# A minibinder on the helical surface of an ArsR family regulator

The starting design is a 67-residue minibinder modelled against an ArsR family transcriptional regulator from Betaproteobacteria.

Target sequence: MQELEPVFDKVARYFALLSDASRLKVIHAICNTERSVNDVVTETGLSQSTVSRHLSALHLAGVATRHKAGTQARYLISDRTLTDICRTACVSLVAREEEHASQVPPMKKQASRFMPDAANDVSMGRSAPVTAKTRK

Starting binder: PSRRERRLRRLLRVLEGFIEESGIDPDDAQEAREIVVEFNEEIDEDDEMDDDELVLIAELILDRVAS

The two are predicted to dock like this:
């Protein structure tokens, strides 16, 4: 356990990146698309100061790349683990809501659009599989 | 003092506390201070970052320079 102590702190800081709803919106906006601050403002409806701060924090944390082109910096998520964790949590939350009540059908649909894994789904542009048809 | 200057003082206070606890190399500590200053200049003066955000930023900066 003691040899894991530094790992616990690093992992806790990593998850702290995900503990802010507005930062999650920023991550979503740049998870599959390189965007400038102004583009993220347009996509999220957040203030420019909030967007800029979150993008700077994500870049500082090493989970987003920053490329300065002309007068504006452009950002893209570079850490697939981050978005995989977010997607897994979203799917789990939808499943929990179904267990308590049958009032989450719209949430199921939105969960498939939450930080989609473009690298593994050639059909990501329009549809996600709405039903699992394979049997084990 | 301006909001940006007040925020910088808060960030540096948090960072110095972590530096003292960590035993980080003096050259890395100086780099962390410079990064805090640069980060604070990039953030809108009207952004009133709460304490949890200040702590997160300071920790991220220390992780970066110590690696």
């Amino acid at each position: 356990m003691q040899e894991l102590e530094p790992v616990f702190d690093k992992v806790a800081r990593y998850f702290a990146l995900l503990s802010d709803a507005s930062r999650l919106k920023v991550i979503h906006a740049i998870c599959n698309t390189e965007r400038s601050v102004n583009d993220v403002v347009t996509e999220t409806g957040l203030s420019q100061s909030t967007v800029s701060r979150h993008l700077s924090a994500l870049h500082l944390a090493g989970v987003a790349t920053r490329h300065k082109a002309g007068t504006q910096a452009r950002y893209l998520i570079s850490d697939r683990t981050l978005t995989d964790i977010c997607r897994t949590a979203c799917v789990s939350l939808v499943a929990r809501e179904e267990e308590h009540a049958s009032q989450v059908p719209p949430m199921k649909k939105q969960a498939s659009r939450f930080m989609p894994d473009a690298a593994n789904d050639v059909s990501m542009g329009r549809s996600a599989p709405v039903t699992a048809k394979t049997r084990k | 003092p301006s909001r940006r200057e007040r925020r910088l003082r808060r960030l540096l206070r948090v960072l110095e506390g972590f530096i003292e606890e960590s035993g980080i190399d003096p050259d890395d500590a100086q780099e962390a201070r410079e990064i805090v200053v640069e980060f604070n200049e990039e953030i809108d003066e009207d952004d009133e970052m709460d304490d949890d955000e200040l702590v997160l930023i300071a920790e991220l900066i220390l992780d970066r320079v110590a690696s």

The binder's third helix lays Leu56, Ile57, Leu60 and Ile61 across a nonpolar patch formed by target Ala16, Ala57, Leu60 and Ala61, while its Glu59 and Asp63 meet target Arg13. Binder Ile43, Asp47 and Met49, in the preceding loop, join Glu53 around target Arg53, and Phe39 of the second helix rests on target Ser56. All structures and effects on binding described here come from computation rather than experiment.

## The second and third helices

The substitution E53D is expected to hurt binding. Binder Glu53 forms salt bridges with target Arg23 and Arg53, whereas the shorter aspartate reaches only Arg53 and remains near the like charge of target Asp20. Losing the Arg23 bridge is a plausible cause, and the starting design remains the parent.

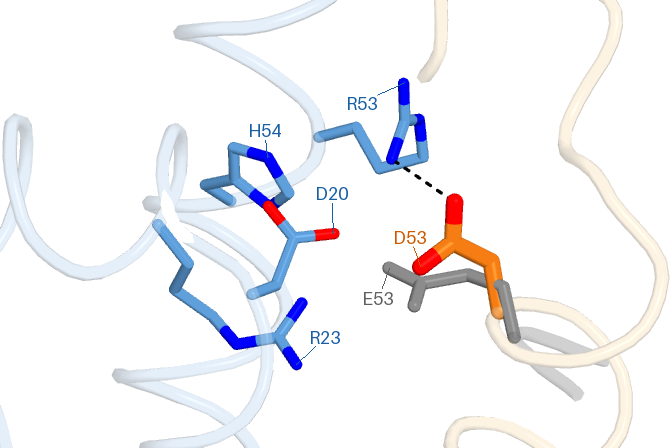
E53D, with the old side chain in gray, the new one in orange, and target Asp20, Arg23, Arg53 and His54 in blue. Here and below, any dashes link polar atoms that lie close in one sampled model; some don't hold up in repeat predictions, and the text doesn't count them.

Combining F39M with R64L brings a large predicted loss. In the parent, Phe39 lies against target Ser56, and Arg64 only grazes target His59 and Leu60. The variant cannot be placed reliably on the target, so neither substitution can be singled out.

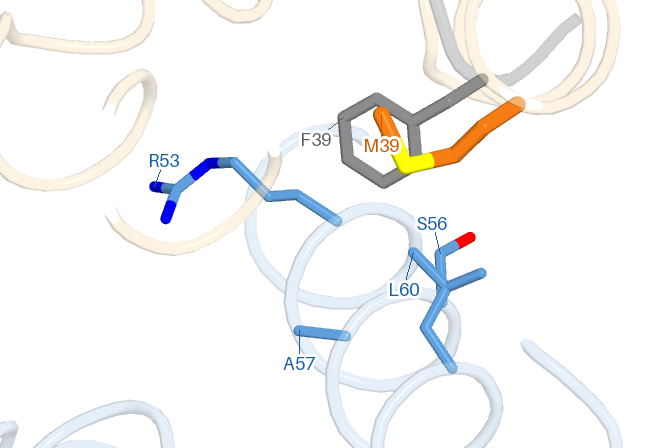
F39M beside target Arg53, Ser56, Ala57 and Leu60.

With I43V and L56F together, the modelled interaction gets stronger, and this variant becomes the parent. Binder Val43 gives up isoleucine's contact with target Arg53, but Phe56 extends beyond target Ala16 to Leu17 and Arg23. The ring may cover this surface more fully than leucine, although its contribution is not isolated.

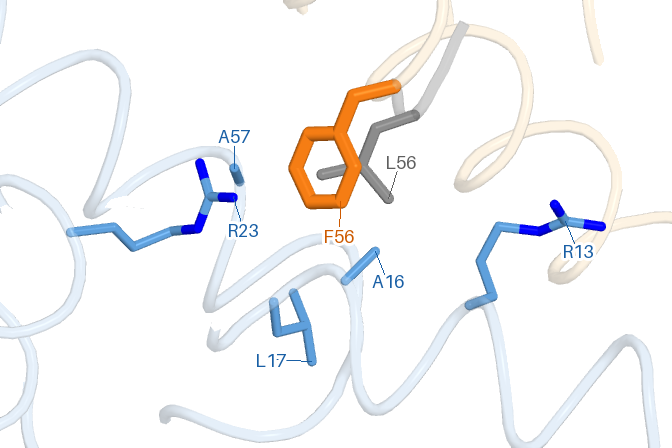
L56F among target Arg13, Ala16, Leu17, Arg23 and Ala57.

D28N leaves predicted binding essentially unchanged and is not kept. Neither the acid nor the amide makes lasting contact with the target from this part of the second helix.

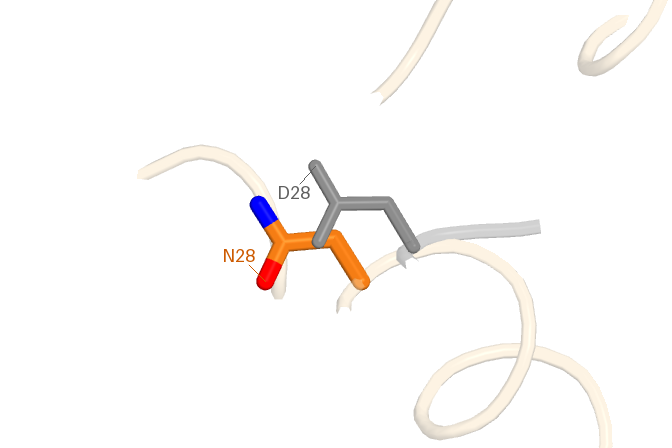
D28N, with no target residue near enough to be drawn.

The predicted effect of I61T is positive, and it is carried forward. The smaller, more polar threonine almost lets go of target Leu60. Elsewhere, binder Glu38 gains a salt bridge with target Arg66, Glu42 a backbone hydrogen bond with target Ser52, and Asp47 a hydrogen bond with target Ser49, while Glu53 and Phe56 leave target Arg23. Less bulk here may let the binder settle toward its second helix and loop.

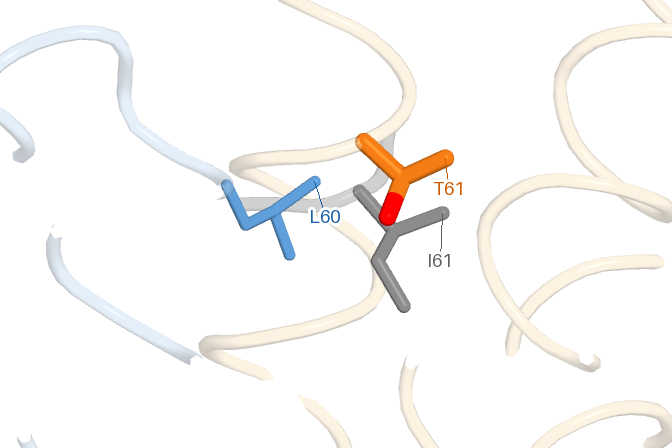
I61T next to target Leu60.

Pairing M49E with F56W makes the modelled interaction much weaker. Binder residue 49 still lies against target Arg53, and tryptophan adds contacts with target Arg13, Arg23 and Ala57, including a hydrogen bond to the Arg13 backbone. These contacts do not explain the loss, though a partly buried charge or an oversized ring could.

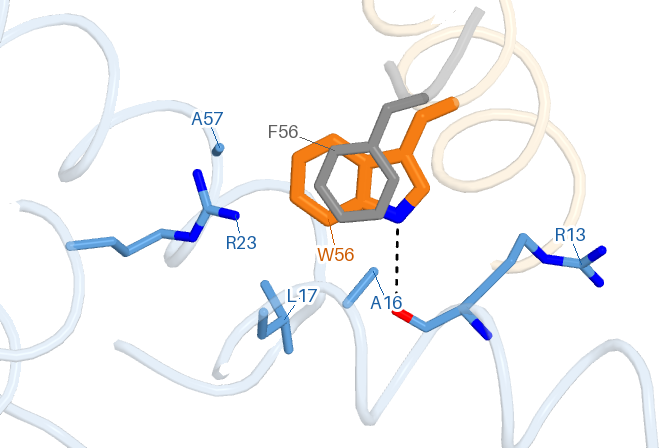
F56W among target Arg13, Ala16, Leu17, Arg23 and Ala57.

## The loop beside target Arg53

E45A has no appreciable predicted effect, so the parent stays. This loop position has no stable target contact with either side chain.

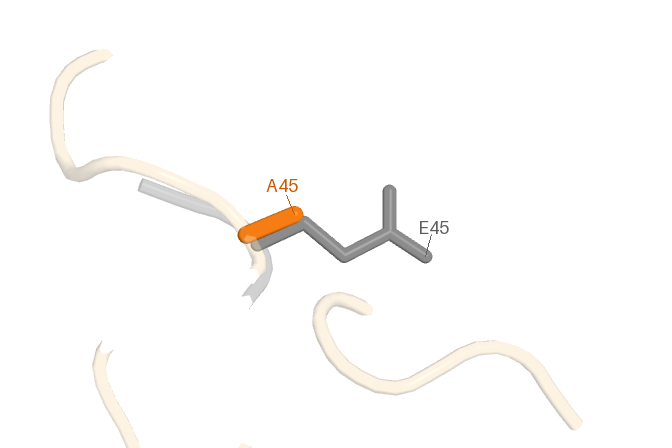
E45A, with no target residue within drawing range.

A variant carrying E38D and M49Y is expected to hurt binding badly. The shortened acid loses its salt bridge to target Arg66, while tyrosine takes over methionine's contact with target Arg53. Binder Asp47 also loses its bridge to that arginine, so disrupted charge pairing at either site may be responsible.

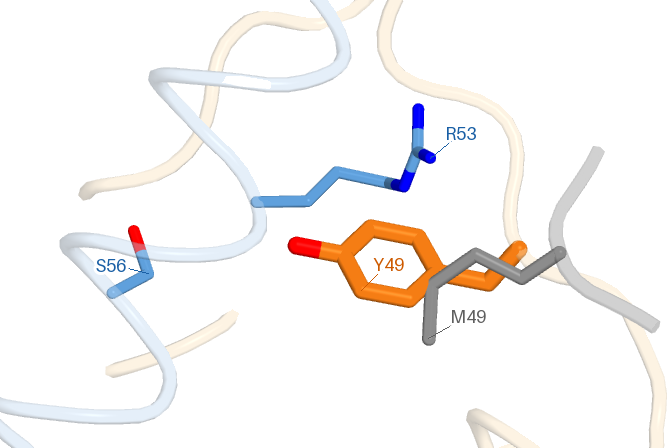
M49Y beside target Arg53 and Ser56.

D47T with M49Y gives a predicted loss. Binder Thr47 still touches target Arg53 but lacks aspartate's salt bridge to it and hydrogen bond to target Ser49. Binder Tyr49 gains a hydrogen bond to target Ser56 as Glu42 loses its own. Both tyrosine variants lack the loop's bridge to target Arg53, which suggests, without proving, that it matters.

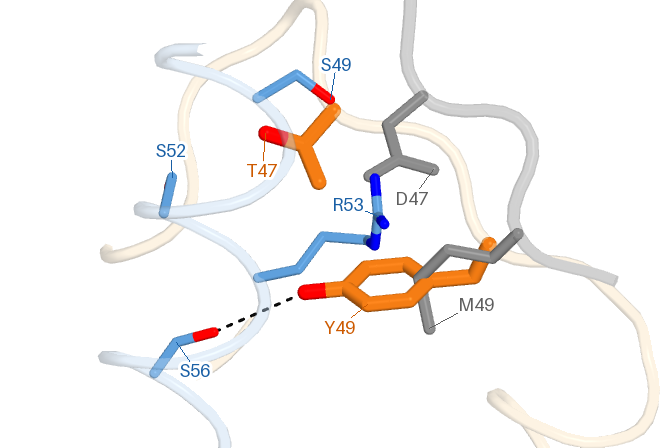
D47T and M49Y with target Ser49, Ser52, Arg53 and Ser56.

## The helices flanking the loop

For E42Q with E53D, the predicted effect is negative. Binder Gln42 preserves the hydrogen bonds to target Ser52 and Ser56, but a neutral amide cannot form glutamate's salt bridge with target Arg66, and Glu38 loses its bridge too. Binder Asp53 stays paired with target Arg53 while packing less closely. Either substitution could contribute.

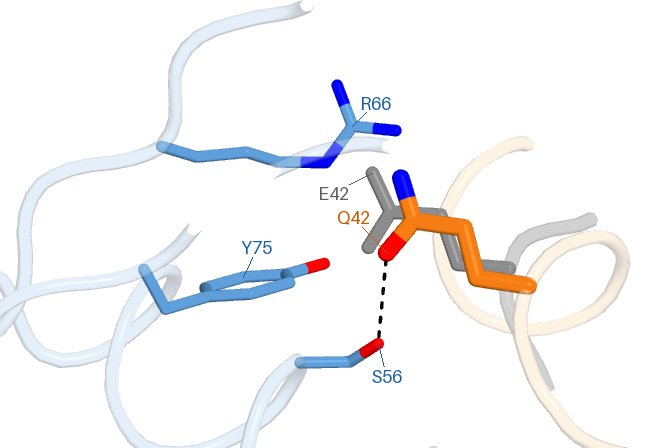
E42Q near target Ser56, Arg66 and Tyr75.

F39H and I57M together weaken the modelled interaction greatly. Histidine trades phenylalanine's packing against target Ser56 and Ala57 for a hydrogen bond to Ser56 and contacts with target His59 and Leu60. Methionine reaches target Ala57 as well as Leu60. Polar links to target Arg66 and Ser49 disappear, perhaps because a polar ring or a longer side chain shifts the binder.

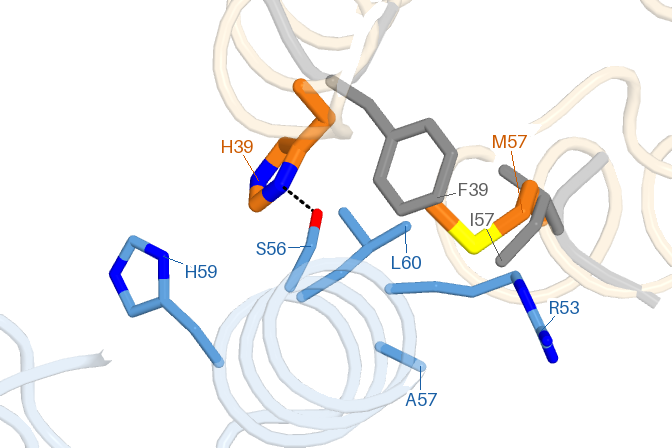
F39H and I57M with target Arg53, Ser56, Ala57, His59 and Leu60.

E42T combined with E53D is expected to hurt. Like glutamine, threonine retains the hydrogen bonds to target Ser52 and Ser56 without the charge that pairs with Arg66. Binder Asp53 again keeps its salt bridge to target Arg53 but loses the packing, so the cause remains ambiguous.

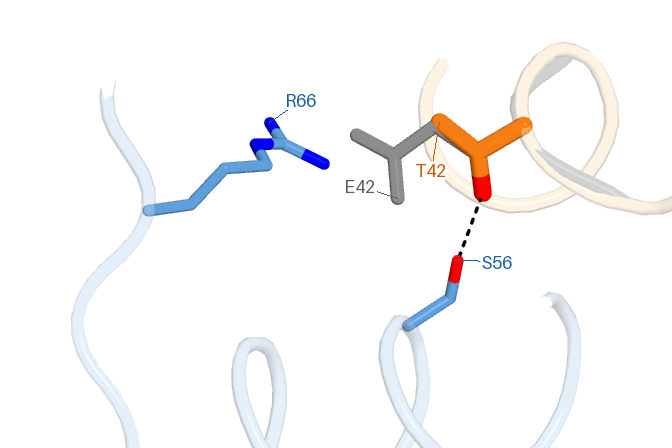
E42T beside target Ser56 and Arg66.

E53D combined with I57A yields a predicted gain and becomes the parent. Here binder Asp53 both packs and pairs with target Arg53, while Ala57 largely withdraws from target Leu60. Binder Phe39 now meets that leucine, and Glu42 gains a hydrogen bond to target His59 and packing against Arg66. As at position 61, a smaller side chain may let the second helix sit closer.

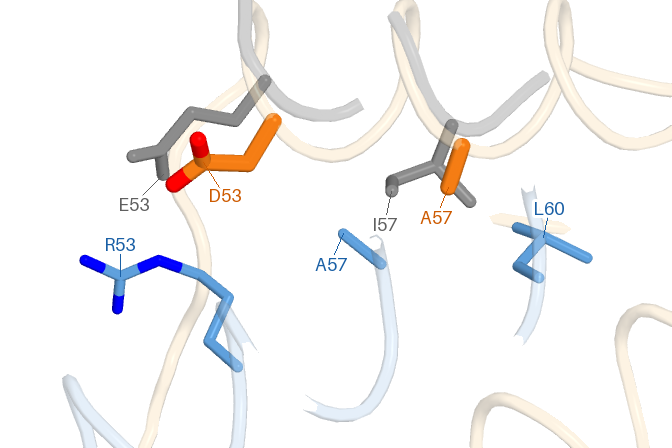
E53D and I57A with target Arg53, Ala57 and Leu60.

The reversal D53E is neutral in the prediction, and the parent keeps aspartate. Both acids lie against target Arg53 and bridge to it, which points to I57A as the source of the preceding gain. Glutamate no longer bridges to target Arg23, which may be why its length mattered in the starting design but not here.

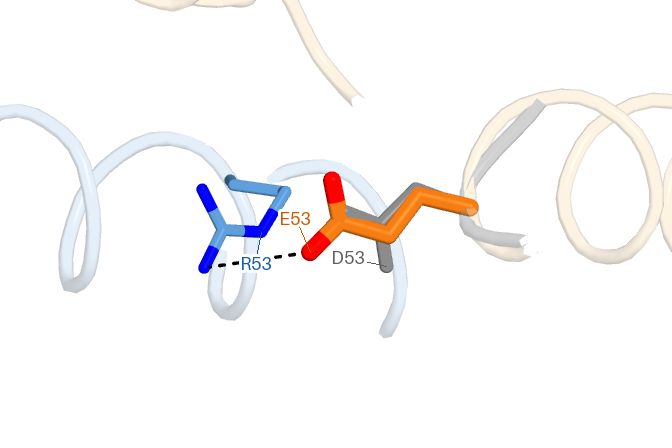
D53E beside target Arg53.

A large predicted loss follows from V43M with D53P. In the parent, Val43 skims target Ser52 and Ser56, and Asp53 holds target Arg53, but the variant has no dependable bound arrangement. Proline removes a charge and can distort a helix, while methionine may crowd the loop.

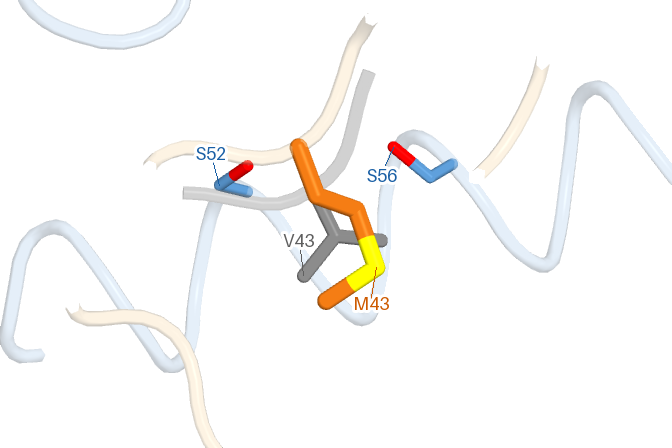
V43M, overlaid on the parent's pose, near target Ser52 and Ser56.

With F39Y and E42T, the modelled interaction stays about the same, and neither is kept. Tyrosine covers target Ser56 and Leu60 as phenylalanine does. Threonine loses the salt bridge to target Arg66 and the hydrogen bonds to His59 and Tyr75, but adds a backbone hydrogen bond with Ser56. The charge at binder position 42 thus seems dispensable in this combination.

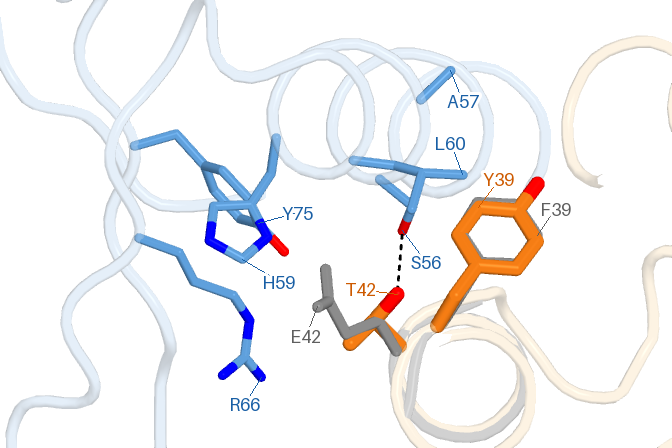
F39Y and E42T with target Ser56, His59, Leu60, Arg66 and Tyr75.

E45A, made on the present parent, is expected to help and is retained. Neither side chain holds a contact with the target, and the only other change is that binder Arg64 stops packing against target Leu60. The contacts do not explain why a previously neutral substitution now gives a gain.

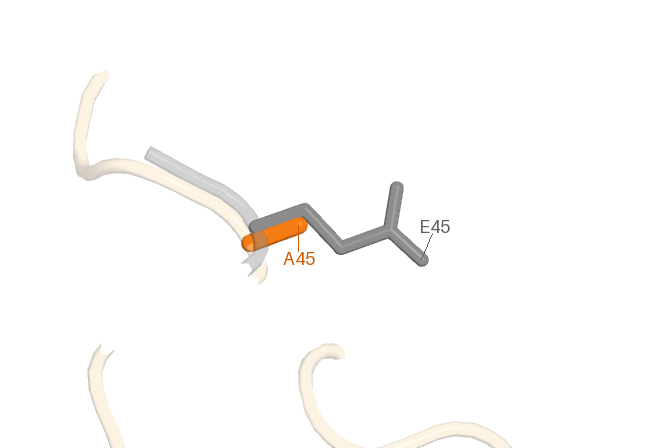
E45A, with no target residue close enough to show.

## The interface as a whole

The best design carries I43V, E45A, E53D, L56F, I57A and I61T. Its interface is modelled with confidence, and its predicted gain over the start is large.

Final binder: PSRRERRLRRLLRVLEGFIEESGIDPDDAQEAREIVVEFNEEVDADDEMDDDDLVFAAELTLDRVAS

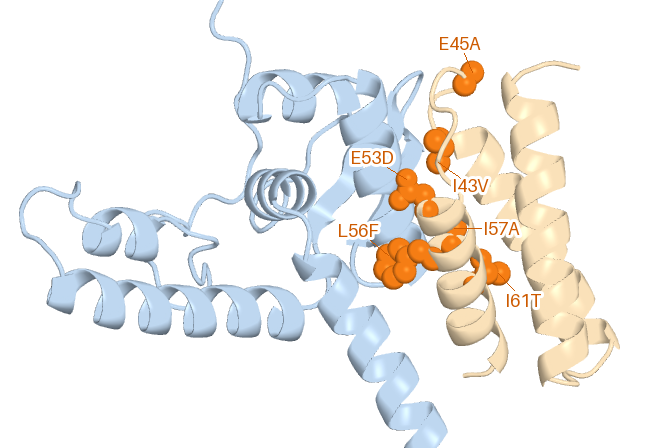
The final complex, with the target in pale blue, the binder in pale orange and side chains that differ from the start as orange spheres.

The predictions favor a binder that surrounds target Arg53 with Asp47, Met49 and either acid at position 53, and that meets target Arg13 with Asp63. They favor phenylalanine at 56 over target Ala16 and Leu17, and phenylalanine or tyrosine at 39 over target Ser56 and Leu60, although these preferences rest on paired substitutions. Binder position 42 suits a hydrogen-bonding side chain facing target Ser56, with glutamate also reaching His59, Arg66 and Tyr75. Small residues are preferred at 57 and 61, apparently because they leave room around target Leu60.

The predictions disfavor variants that replace binder Met49, remove the acid at 47 or 53, or place methionine or histidine at 39 or tryptophan at 56, though each was tried only alongside another change. On this surface, a larger side chain with extra contacts does not by itself promise stronger predicted binding.